Student: The target is a helix-turn-helix transcriptional regulator from Comamonadaceae: MSIRVTIKTPDRPEGPKRAQDSGTFGQMVRKERIALGKTQDDLAHAVGTRRQTIADLERGKNVGSHIVFATLGALGKLVEITDARPDAESMRKMLAGLDNG

The starting antibody Fv, numbered sequentially along each chain, is: VH: EVQLLESGGGLVQPGGSLRLSCAASGFTISEEDMSWVRQAPGKGLELVSDIANKFYGSATYYSDSVKDRFTISRDDSKNTLYLQMNSLRAEDTAVYYCTVPLDISDDYWGQGTLVTVSS VL: DIQLTQSPSSLSASVGDRVTITCRASQSVKHRTANWLHWYQQKPGKAPKLLIYRASSLQSGVPSRFSGSGSGTDFTLTISSLQPEDFATYYCQHNYYGLFTFGGGTKVEIK

Folding the sequences together gives this model.
């Protein structure tokens, strides 16, 4: 019988959905790796690189672009180049927040 | 090398306050989720509180038993995690551990610090 | 809310015995391709030590006499030949998105 206090998921914020810098990108990669139940060693083996290279990627450090694409491939993910500007819906939400002062 | 060093435990009266510290080395605490876990004498392990990494806005969680009495925080310049414990009760008596799950298989725990709440 | 029920709460065994401990989750702890169920060993006065992660993966430095099995809601920790250093309390743990739940523990004592 459990005597523990637990929290209901998802109290924690979902985190970033898009990345505009290597730090945010690295954390998104880490989230996906962990969700698949893979260690950094597991992912490094799948990519054909060293664990430290995966660790560097996840920390937003400098790694080769071929490592980025291979890692995304191993995670079943891809890169899409898109406009960084907010869309109309995001702009409306941002402006509505300012008006609710 | 990853190390976690808890301090600040001791004997305190009911209603008193205590601040626990967890000095971390070998990683940057703002980039990791970290937790406080306690164990009452002769009892099992209980999650007390956690703080999410900075990419999740450093969101905090508190178990119902400590909510509104305890505050988790960190000081990035000192690489140190804190647990401020107010309005202490006898049932808060436990060994308190700080923990960090750097990876699924790389789970690190400190040695624990004892908090005793007794008249 | 996920609750973990361990069985037995305690047991007595001799060196060389095969020991089996079970953990039942109130709902599935399998997410995507992994079972988010871990096993810890704790000796008096020490912090818990990870033995098995993701139900069946042996942590580095843990002797091969330890093994884990199960999926979804029913999990088992097995010690194939109990050694003197294995007398301890064992916990199962679920950890997903900051949700920590520990089982009540199983104390393994010398007979």
């Amino acid at each position: 019988m459990s005597i523990r206090v637990t929290i209901k998921t998802p109290d924690r914020p979902e985190g970033p959905k898009r990345a505009q810098d290597s730090g945010t990108f690295g954390q998104m990669v880490r989230k996906e790796r962990i969700a698949l139940g893979k260690t950094q060693d597991d992912l490094a083996h799948a990519v054909g690189t060293r664990r430290q290279t995966i660790a560097d990627l996840e920390r937003g450090k400098n790694v080769g672009s071929h490592i980025v694409f291979a890692t995304l491939g191993a995670l079943g993910k891809l890169v899409e180049i898109t406009d960084a500007r907010p869309d109309a819906e995001s702009m409306r939400k941002m402006l509505a927040g300012l008006d609710n002062g | 090398e990853v190390q976690l060093l808890e301090s600040g435990g001791g004997l305190v009266q009911p209603g008193g306050s205590l601040r626990l510290s967890c000095a971390a080395s070998g990683f940057t605490i703002s980039e990791e989720d970290m937790s406080w876990v306690r164990q009452a004498p002769g009892k099992g392990l209980e999650l007390v509180s956690d703080i999410a990494n900075k990419f999740y806005g450093s969101a905090t969680y508190y178990s119902d038993s400590v909510k509104d009495r305890f505050t988790i925080s960190r000081d990035d310049s000192k690489n140190t995690l804190y647990l401020q414990m107010n309005s202490l009760r006898a049932e808060d008596t436990a060994v308190y551990y700080c923990t960090v799950p750097l990876d699924i298989s790389d789970d690190y725990w400190g040695q624990g610090t004892l908090v005793t709440v007794s008249s | 809310d996920i609750q973990l029920t361990q069985s037995p709460s305690s047991l007595s065994a001799s060196v060389g015995d095969r020991v089996t401990i079970t953990c039942r989750a109130s709902q599935s702890v399998k997410h995507r391709t992994a079972n988010w169920l871990h096993w810890y060993q704790q000796k008096p006065g020490k912090a818990p030590k990870l033995l098995i992660y993701r139900a069946s993966s042996l942590q580095s430095g843990v002797p091969s006499r330890f093994s884990g099995s199960g999926s979804g809601t029913d999990f088992t920790l097995t010690i194939s030949s109990l050694q003197p250093e294995d007398f301890a309390t064992y916990y199962c743990q679920h950890n997903y998105y900051g949700l920590f739940t520990f089982g009540g523990g199983t104390k393994v004592e010398i007979k």

Tutor: All structures and binding effects here are computed, and only experiments could confirm them.

Student: The first step is VH A52G, in CDR-H2. What does the alanine touch?

Tutor: That is unclear, since the starting design has no reliable pose. The variant ranks about the same and is not kept. Removing the methyl group leaves the placement just as uncertain.

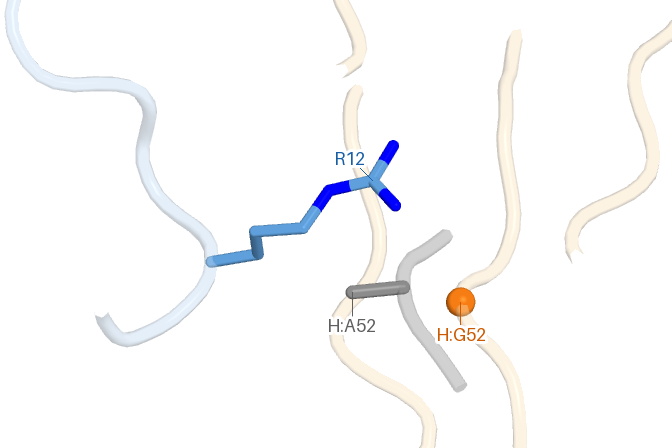
VH A52G near target Arg12, with old side chains gray, new ones orange and target residues blue. Here and below, any dashes link polar atoms that lie close in one sampled model; the text goes by what most predictions agree on, which may be fewer bonds.

Student: What about VH D50I in CDR-H2 with VH D103Y in CDR-H3?

Tutor: Neither aspartate has contacts we can trust yet. The pair ranks worse and is dropped. It trades acids for bulkier, uncharged groups, but with the pose still unresolved, contacts cannot explain the decline.

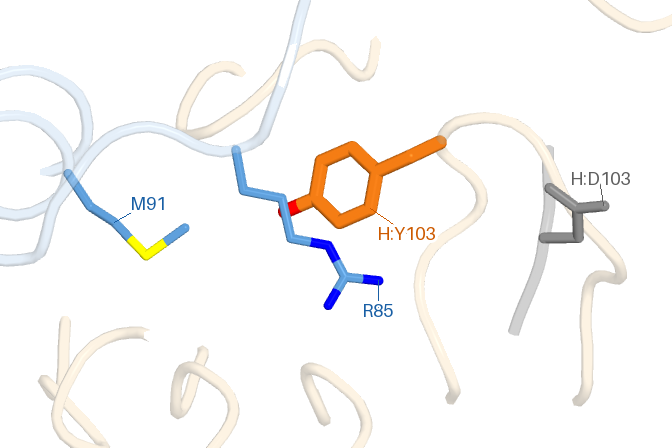
VH D103Y with target Arg85 and Met91, the old binder laid onto the new pose.

Student: And VH S105I, in CDR-H3?

Tutor: The serine's partners are likewise unknown. Isoleucine is predicted to impair binding, so the starting design stays. No dependable pose emerges to show why.

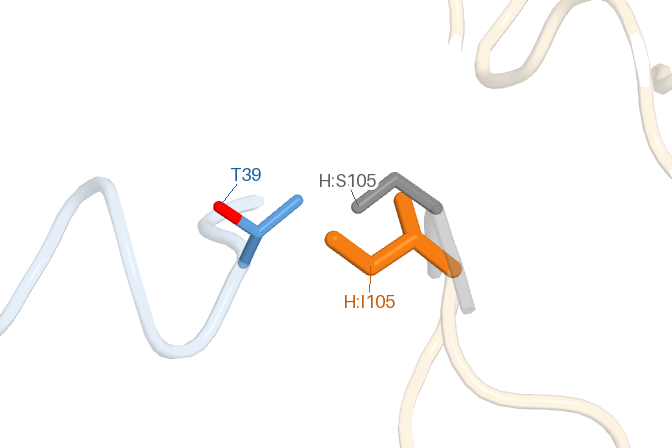
VH S105I near target Thr39.

Student: Next is VH F55Y in CDR-H2, with VL W36F in the framework.

Tutor: Neither original ring can be placed against the target. This pair ranks better and becomes the running best. A credible pose appears: VH Tyr55 rests on target Gly23, Thr24 and Gln27, and VL Phe36 on target Ile7, Ala35 and Gly37. The added hydroxyl may suit a polar helical surface, and the smaller ring may fit more easily, but their effects cannot be separated.

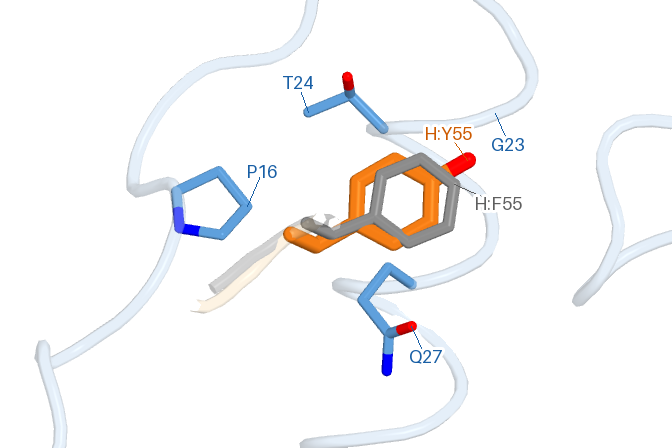
VH F55Y with target Pro16, Gly23, Thr24 and Gln27.

Student: How do VH D103S and VL H31K, in CDR-L1, fare?

Tutor: VH Asp103 forms a salt bridge with target Arg33, lies against target Thr39 and Gln40, and hydrogen-bonds to the latter's backbone. VL His31 touches target Ile7 and Ala35. The variant is far inferior by the score and is discarded. The pose becomes unreliable again, plausibly because serine lacks the aspartate's charge, though lysine beside nonpolar residues could also contribute.

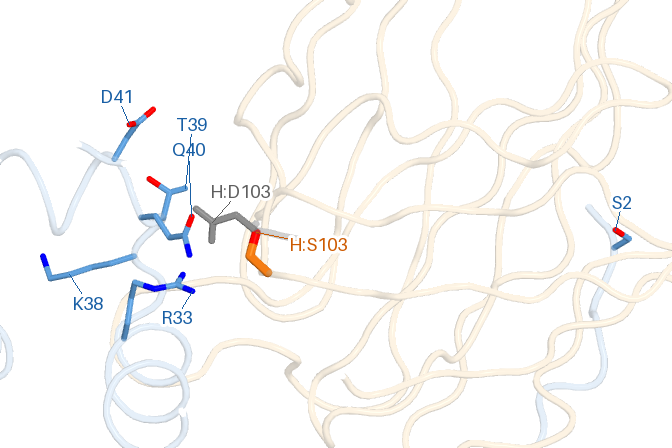
VH D103S with target Arg33, Lys38, Thr39, Gln40 and Asp41.

Student: Suppose we take VL F36V with VL R54L, in CDR-L2?

Tutor: VL Phe36 covers target Ile7, Ala35 and Gly37. VL Arg54 contacts target Gly37, hydrogen-bonds to its backbone and pairs with target Asp42. These replacements are expected to hurt, so both are left behind. In the shifted pose, valine makes no lasting contact and leucine keeps only the packing on Gly37. Lost reach, lost charge pairing or both may be responsible.

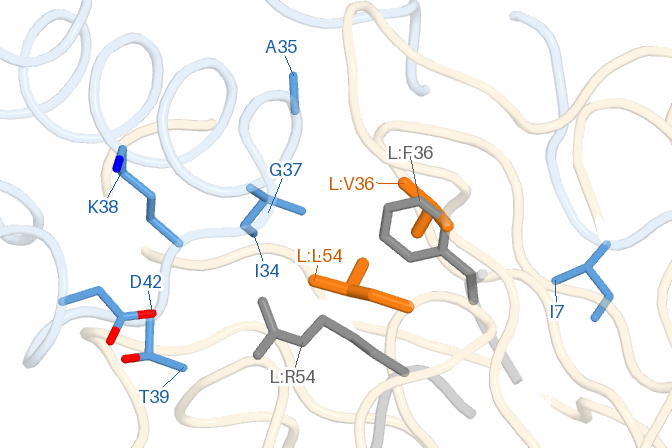
VL R54L and F36V with target Ile7, Ala35, Gly37 and Asp42.

Student: What happens with VL F100M, in CDR-L3?

Tutor: The phenylalanine leans on target Arg4. The ranking hardly changes, and the running best stands. Methionine finds no stable partner, but the binder shifts and VH Glu31 pairs with target Arg59. The ring's contact seems dispensable, or offset by gains elsewhere.

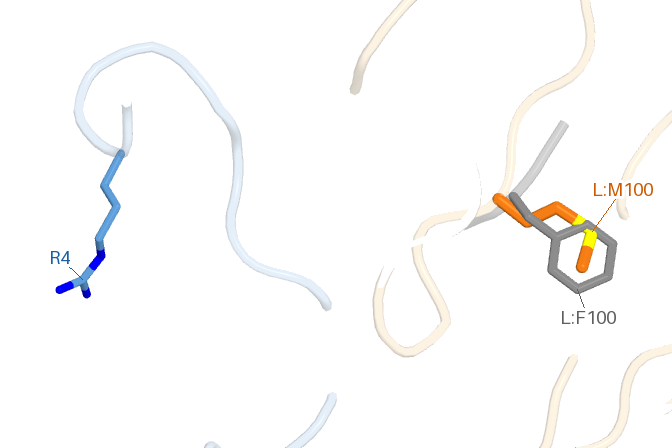
VL F100M beside target Arg4.

Student: Now VH S105D and VH D106E, neighbors in CDR-H3.

Tutor: VH Ser105 only grazes target Thr39, and VH Asp106 only grazes target Arg51. Together the replacements are predicted to improve binding, and both carry forward. VH Asp105 settles against Thr39, and it, VH Glu106 and VH Asp103 all form salt bridges with Arg51. Added negative charge and a longer reach probably suit that arginine, though neither replacement is isolated.

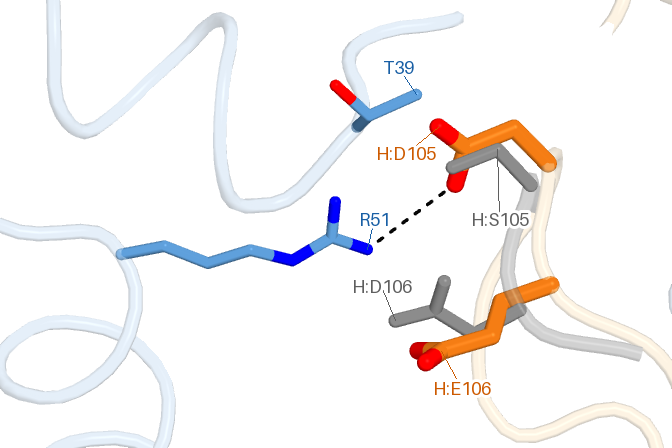
VH S105D and D106E with target Thr39 and Arg51.

Student: And VH I51M in CDR-H2, combined with VH E106L?

Tutor: VH Ile51 just brushes target Arg12, while VH Glu106 pairs with target Arg51. This combination ranks far worse and is set aside. No trustworthy pose remains. Leucine cannot make the salt bridge, a likely cost, but the methionine may also disturb its own loop.

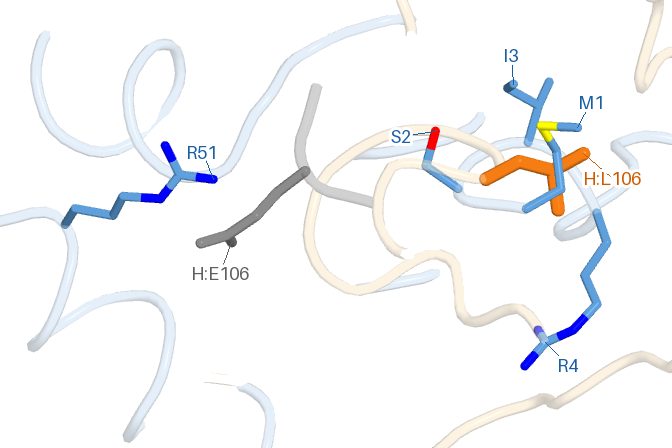
VH E106L with target Arg4 and Arg51, the variant laid onto the earlier pose.

Student: What do VL Y96R and VL F100W do in CDR-L3?

Tutor: VL Tyr96 lies against target Ile7 and makes backbone hydrogen bonds with target Ile7 and Lys8. VL Phe100 touches target Arg4. By the score it is roughly a tie, so neither is adopted. Neither new residue holds a contact, yet after a shift VL Arg32 pairs with target Glu32 and VL Tyr97 meets target Thr9. The target's N-terminal stretch apparently allows alternative arrangements.

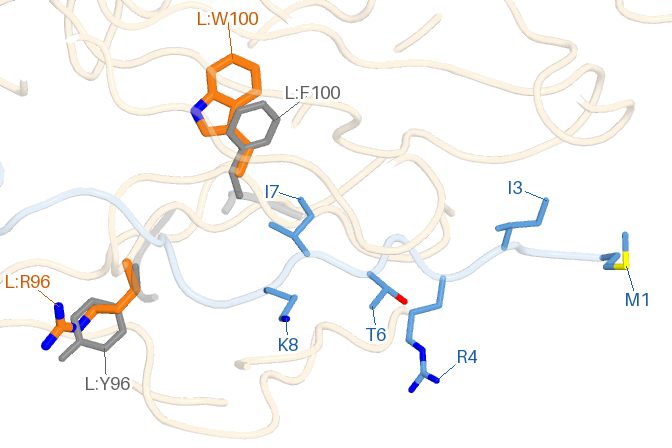
VL Y96R and F100W with target Arg4, Thr6, Ile7 and Lys8.

Student: How about VH I104K, in CDR-H3?

Tutor: The isoleucine nestles against target Gly37 and Lys38. Lysine is expected to hurt greatly and is rejected. It touches target Thr39 instead, and the shifted loop loses the VH Asp103 bridge to target Arg51 and the VH Leu102 backbone bond to target Arg30. Positive charge likely fits poorly in this basic neighborhood, and the branched side chain may have been bracing the loop.

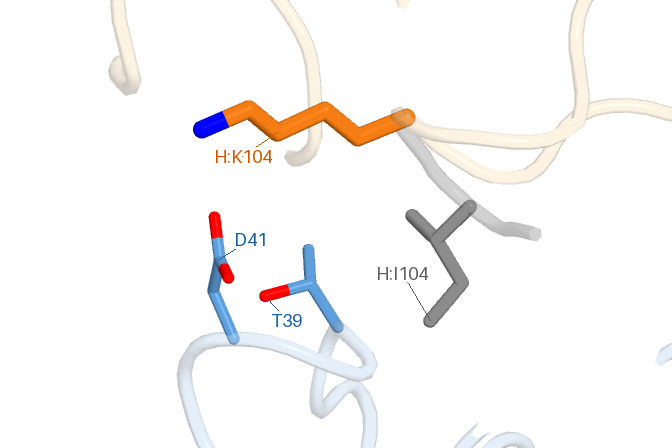
VH I104K with target Thr39 and Asp41, the old binder laid onto the new pose.

Student: Then VL F36L with VL G98I, in CDR-L3?

Tutor: VL Phe36 sits on target Ile7, Ile34, Ala35 and Gly37. VL Gly98 uses its backbone to hydrogen-bond with target Thr6 and Lys8. The result is much inferior by the score, leaving the running best unchanged. As the pose moves, leucine merely skims target Thr9 and isoleucine meets target Arg12. Leucine may cover less than the ring did, and isoleucine may crowd the close backbone approach.

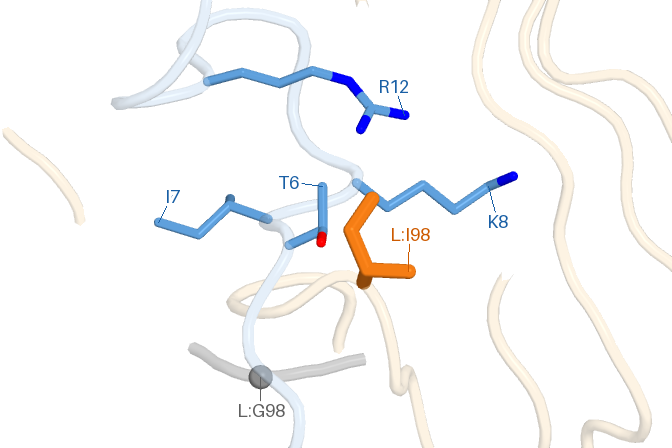
VL G98I with target Thr6, Ile7, Lys8 and Arg12, the old binder laid onto the new pose.

Student: What about VH Y56T in CDR-H2, together with VH D103S?

Tutor: VH Tyr56 lies on target Glu14 and Gly15. VH Asp103 now bridges target Arg33 and Arg51, and still holds target Thr39 and Gln40. The pair is predicted to impair binding severely and is not retained. The pose loses definition, as it did with the earlier D103S. That points toward the aspartate, although each time another replacement accompanies it.

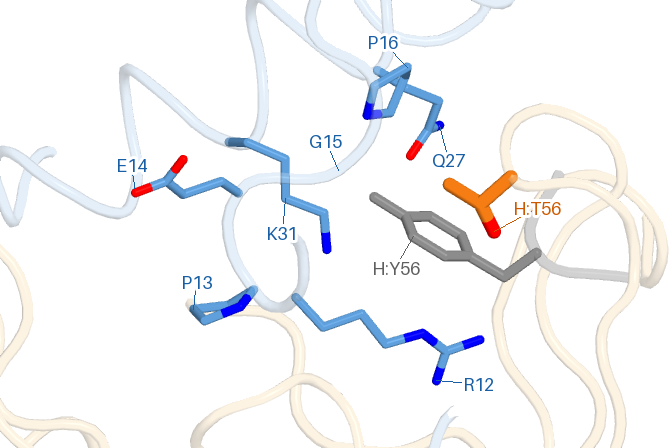
VH Y56T with target Arg12, Glu14, Gly15 and Pro16.

Student: Next come VH D50S and VH P101A, in CDR-H2 and CDR-H3.

Tutor: VH Asp50 has a salt bridge with target Arg12, and VH Pro101 contacts target Arg4. The variant is superior by the score and takes over as the running best. Serine has no regular partner and alanine only brushes target Arg30, so their own contacts do not explain it. Repositioning may: VH Tyr56 gains target Arg12, VH Tyr61 reaches target Pro10, and VL Asp1 meets target Lys8.

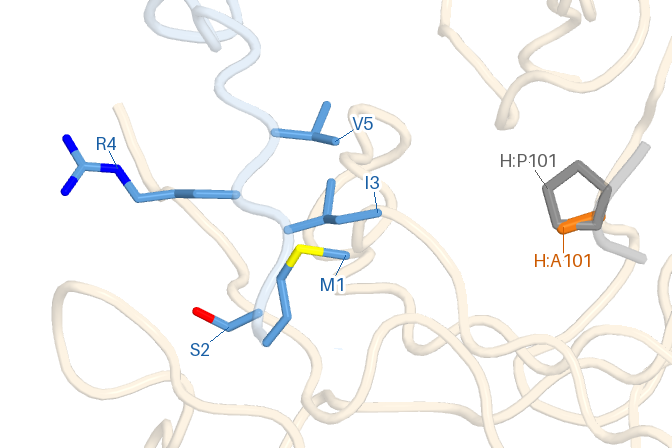
VH P101A with target Ile3, Arg4 and Val5.

Student: And VL Y96T?

Tutor: In the current pose, that tyrosine has no persistent target contact. Threonine is expected to help and is kept. It fits against target Lys8, Thr9 and Pro10. The pose adjusts, and VL His31 gains a hydrogen bond and VL Arg32 a salt bridge to target Asp11, while some other contacts lapse. A compact side chain probably lets this target loop settle closer.

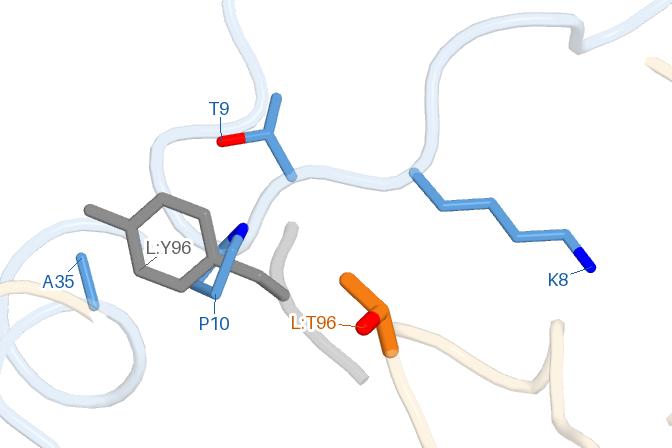
VL Y96T with target Lys8, Thr9, Pro10 and Ala35.

Student: What of VH Y56V with VH A59D, both in CDR-H2?

Tutor: VH Tyr56 spans target Arg12, Glu14, Gly15 and Pro16, while VH Ala59 scarcely reaches target Val5. This ranks much worse and is dropped. Valine keeps only Pro16, aspartate finds no firm partner, and the shift breaks the VH Asp33 bridge to target Arg12. Losing the ring's broad surface is a plausible cause, though the new charge could share the blame.

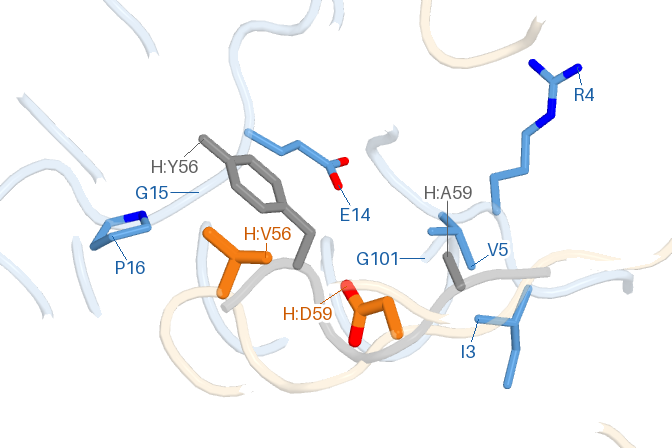
VH Y56V and A59D with target Val5, Glu14, Gly15 and Pro16.

Student: Which design comes out on top?

Tutor: The one carrying VH D50S, F55Y, P101A, S105D and D106E with VL W36F and Y96T. It ranks far better than the start, with a confidently predicted interface: VH: EVQLLESGGGLVQPGGSLRLSCAASGFTISEEDMSWVRQAPGKGLELVSSIANKYYGSATYYSDSVKDRFTISRDDSKNTLYLQMNSLRAEDTAVYYCTVALDIDEDYWGQGTLVTVSS VL: DIQLTQSPSSLSASVGDRVTITCRASQSVKHRTANFLHWYQQKPGKAPKLLIYRASSLQSGVPSRFSGSGSGTDFTLTISSLQPEDFATYYCQHNTYGLFTFGGGTKVEIK

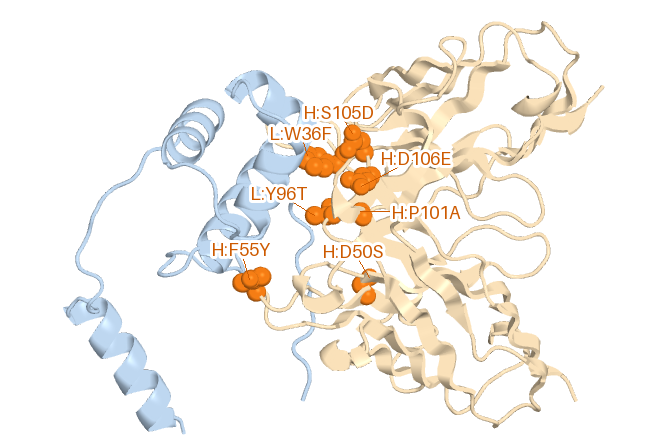
The final complex, target pale blue and binder pale orange, with side chains that differ from the start as orange spheres.

Student: So what does this target want from a binder?

Tutor: The predictions favor acids facing its arginines. VH Asp103, Asp105 and Glu106 gather around target Arg51, with Asp103 also holding target Arg33. VH Glu31 and Glu32 meet target Arg59, and VH Asp33 meets target Arg12. Positive charge has its place in VL, where Arg32 pairs with target Asp11 and Glu32, and Arg54 with target Asp42.

They also favor aromatic rings at VH 55, VH 56 and VL 36, covering the target's Gly23 to Gln27 surface, Arg12 to Pro16 loop and Ile34 to Gly37 patch, respectively. Nonpolar isoleucine suits VH 104, and compact threonine suits VL 96.

The clearest thing to avoid is lysine at VH 104. On the weaker evidence of paired replacements, the predictions also disfavor removing the acids at VH 103 or 106, losing the rings at VH 56 or VL 36, replacing VL Arg54 with leucine, and adding bulk at VL Gly98.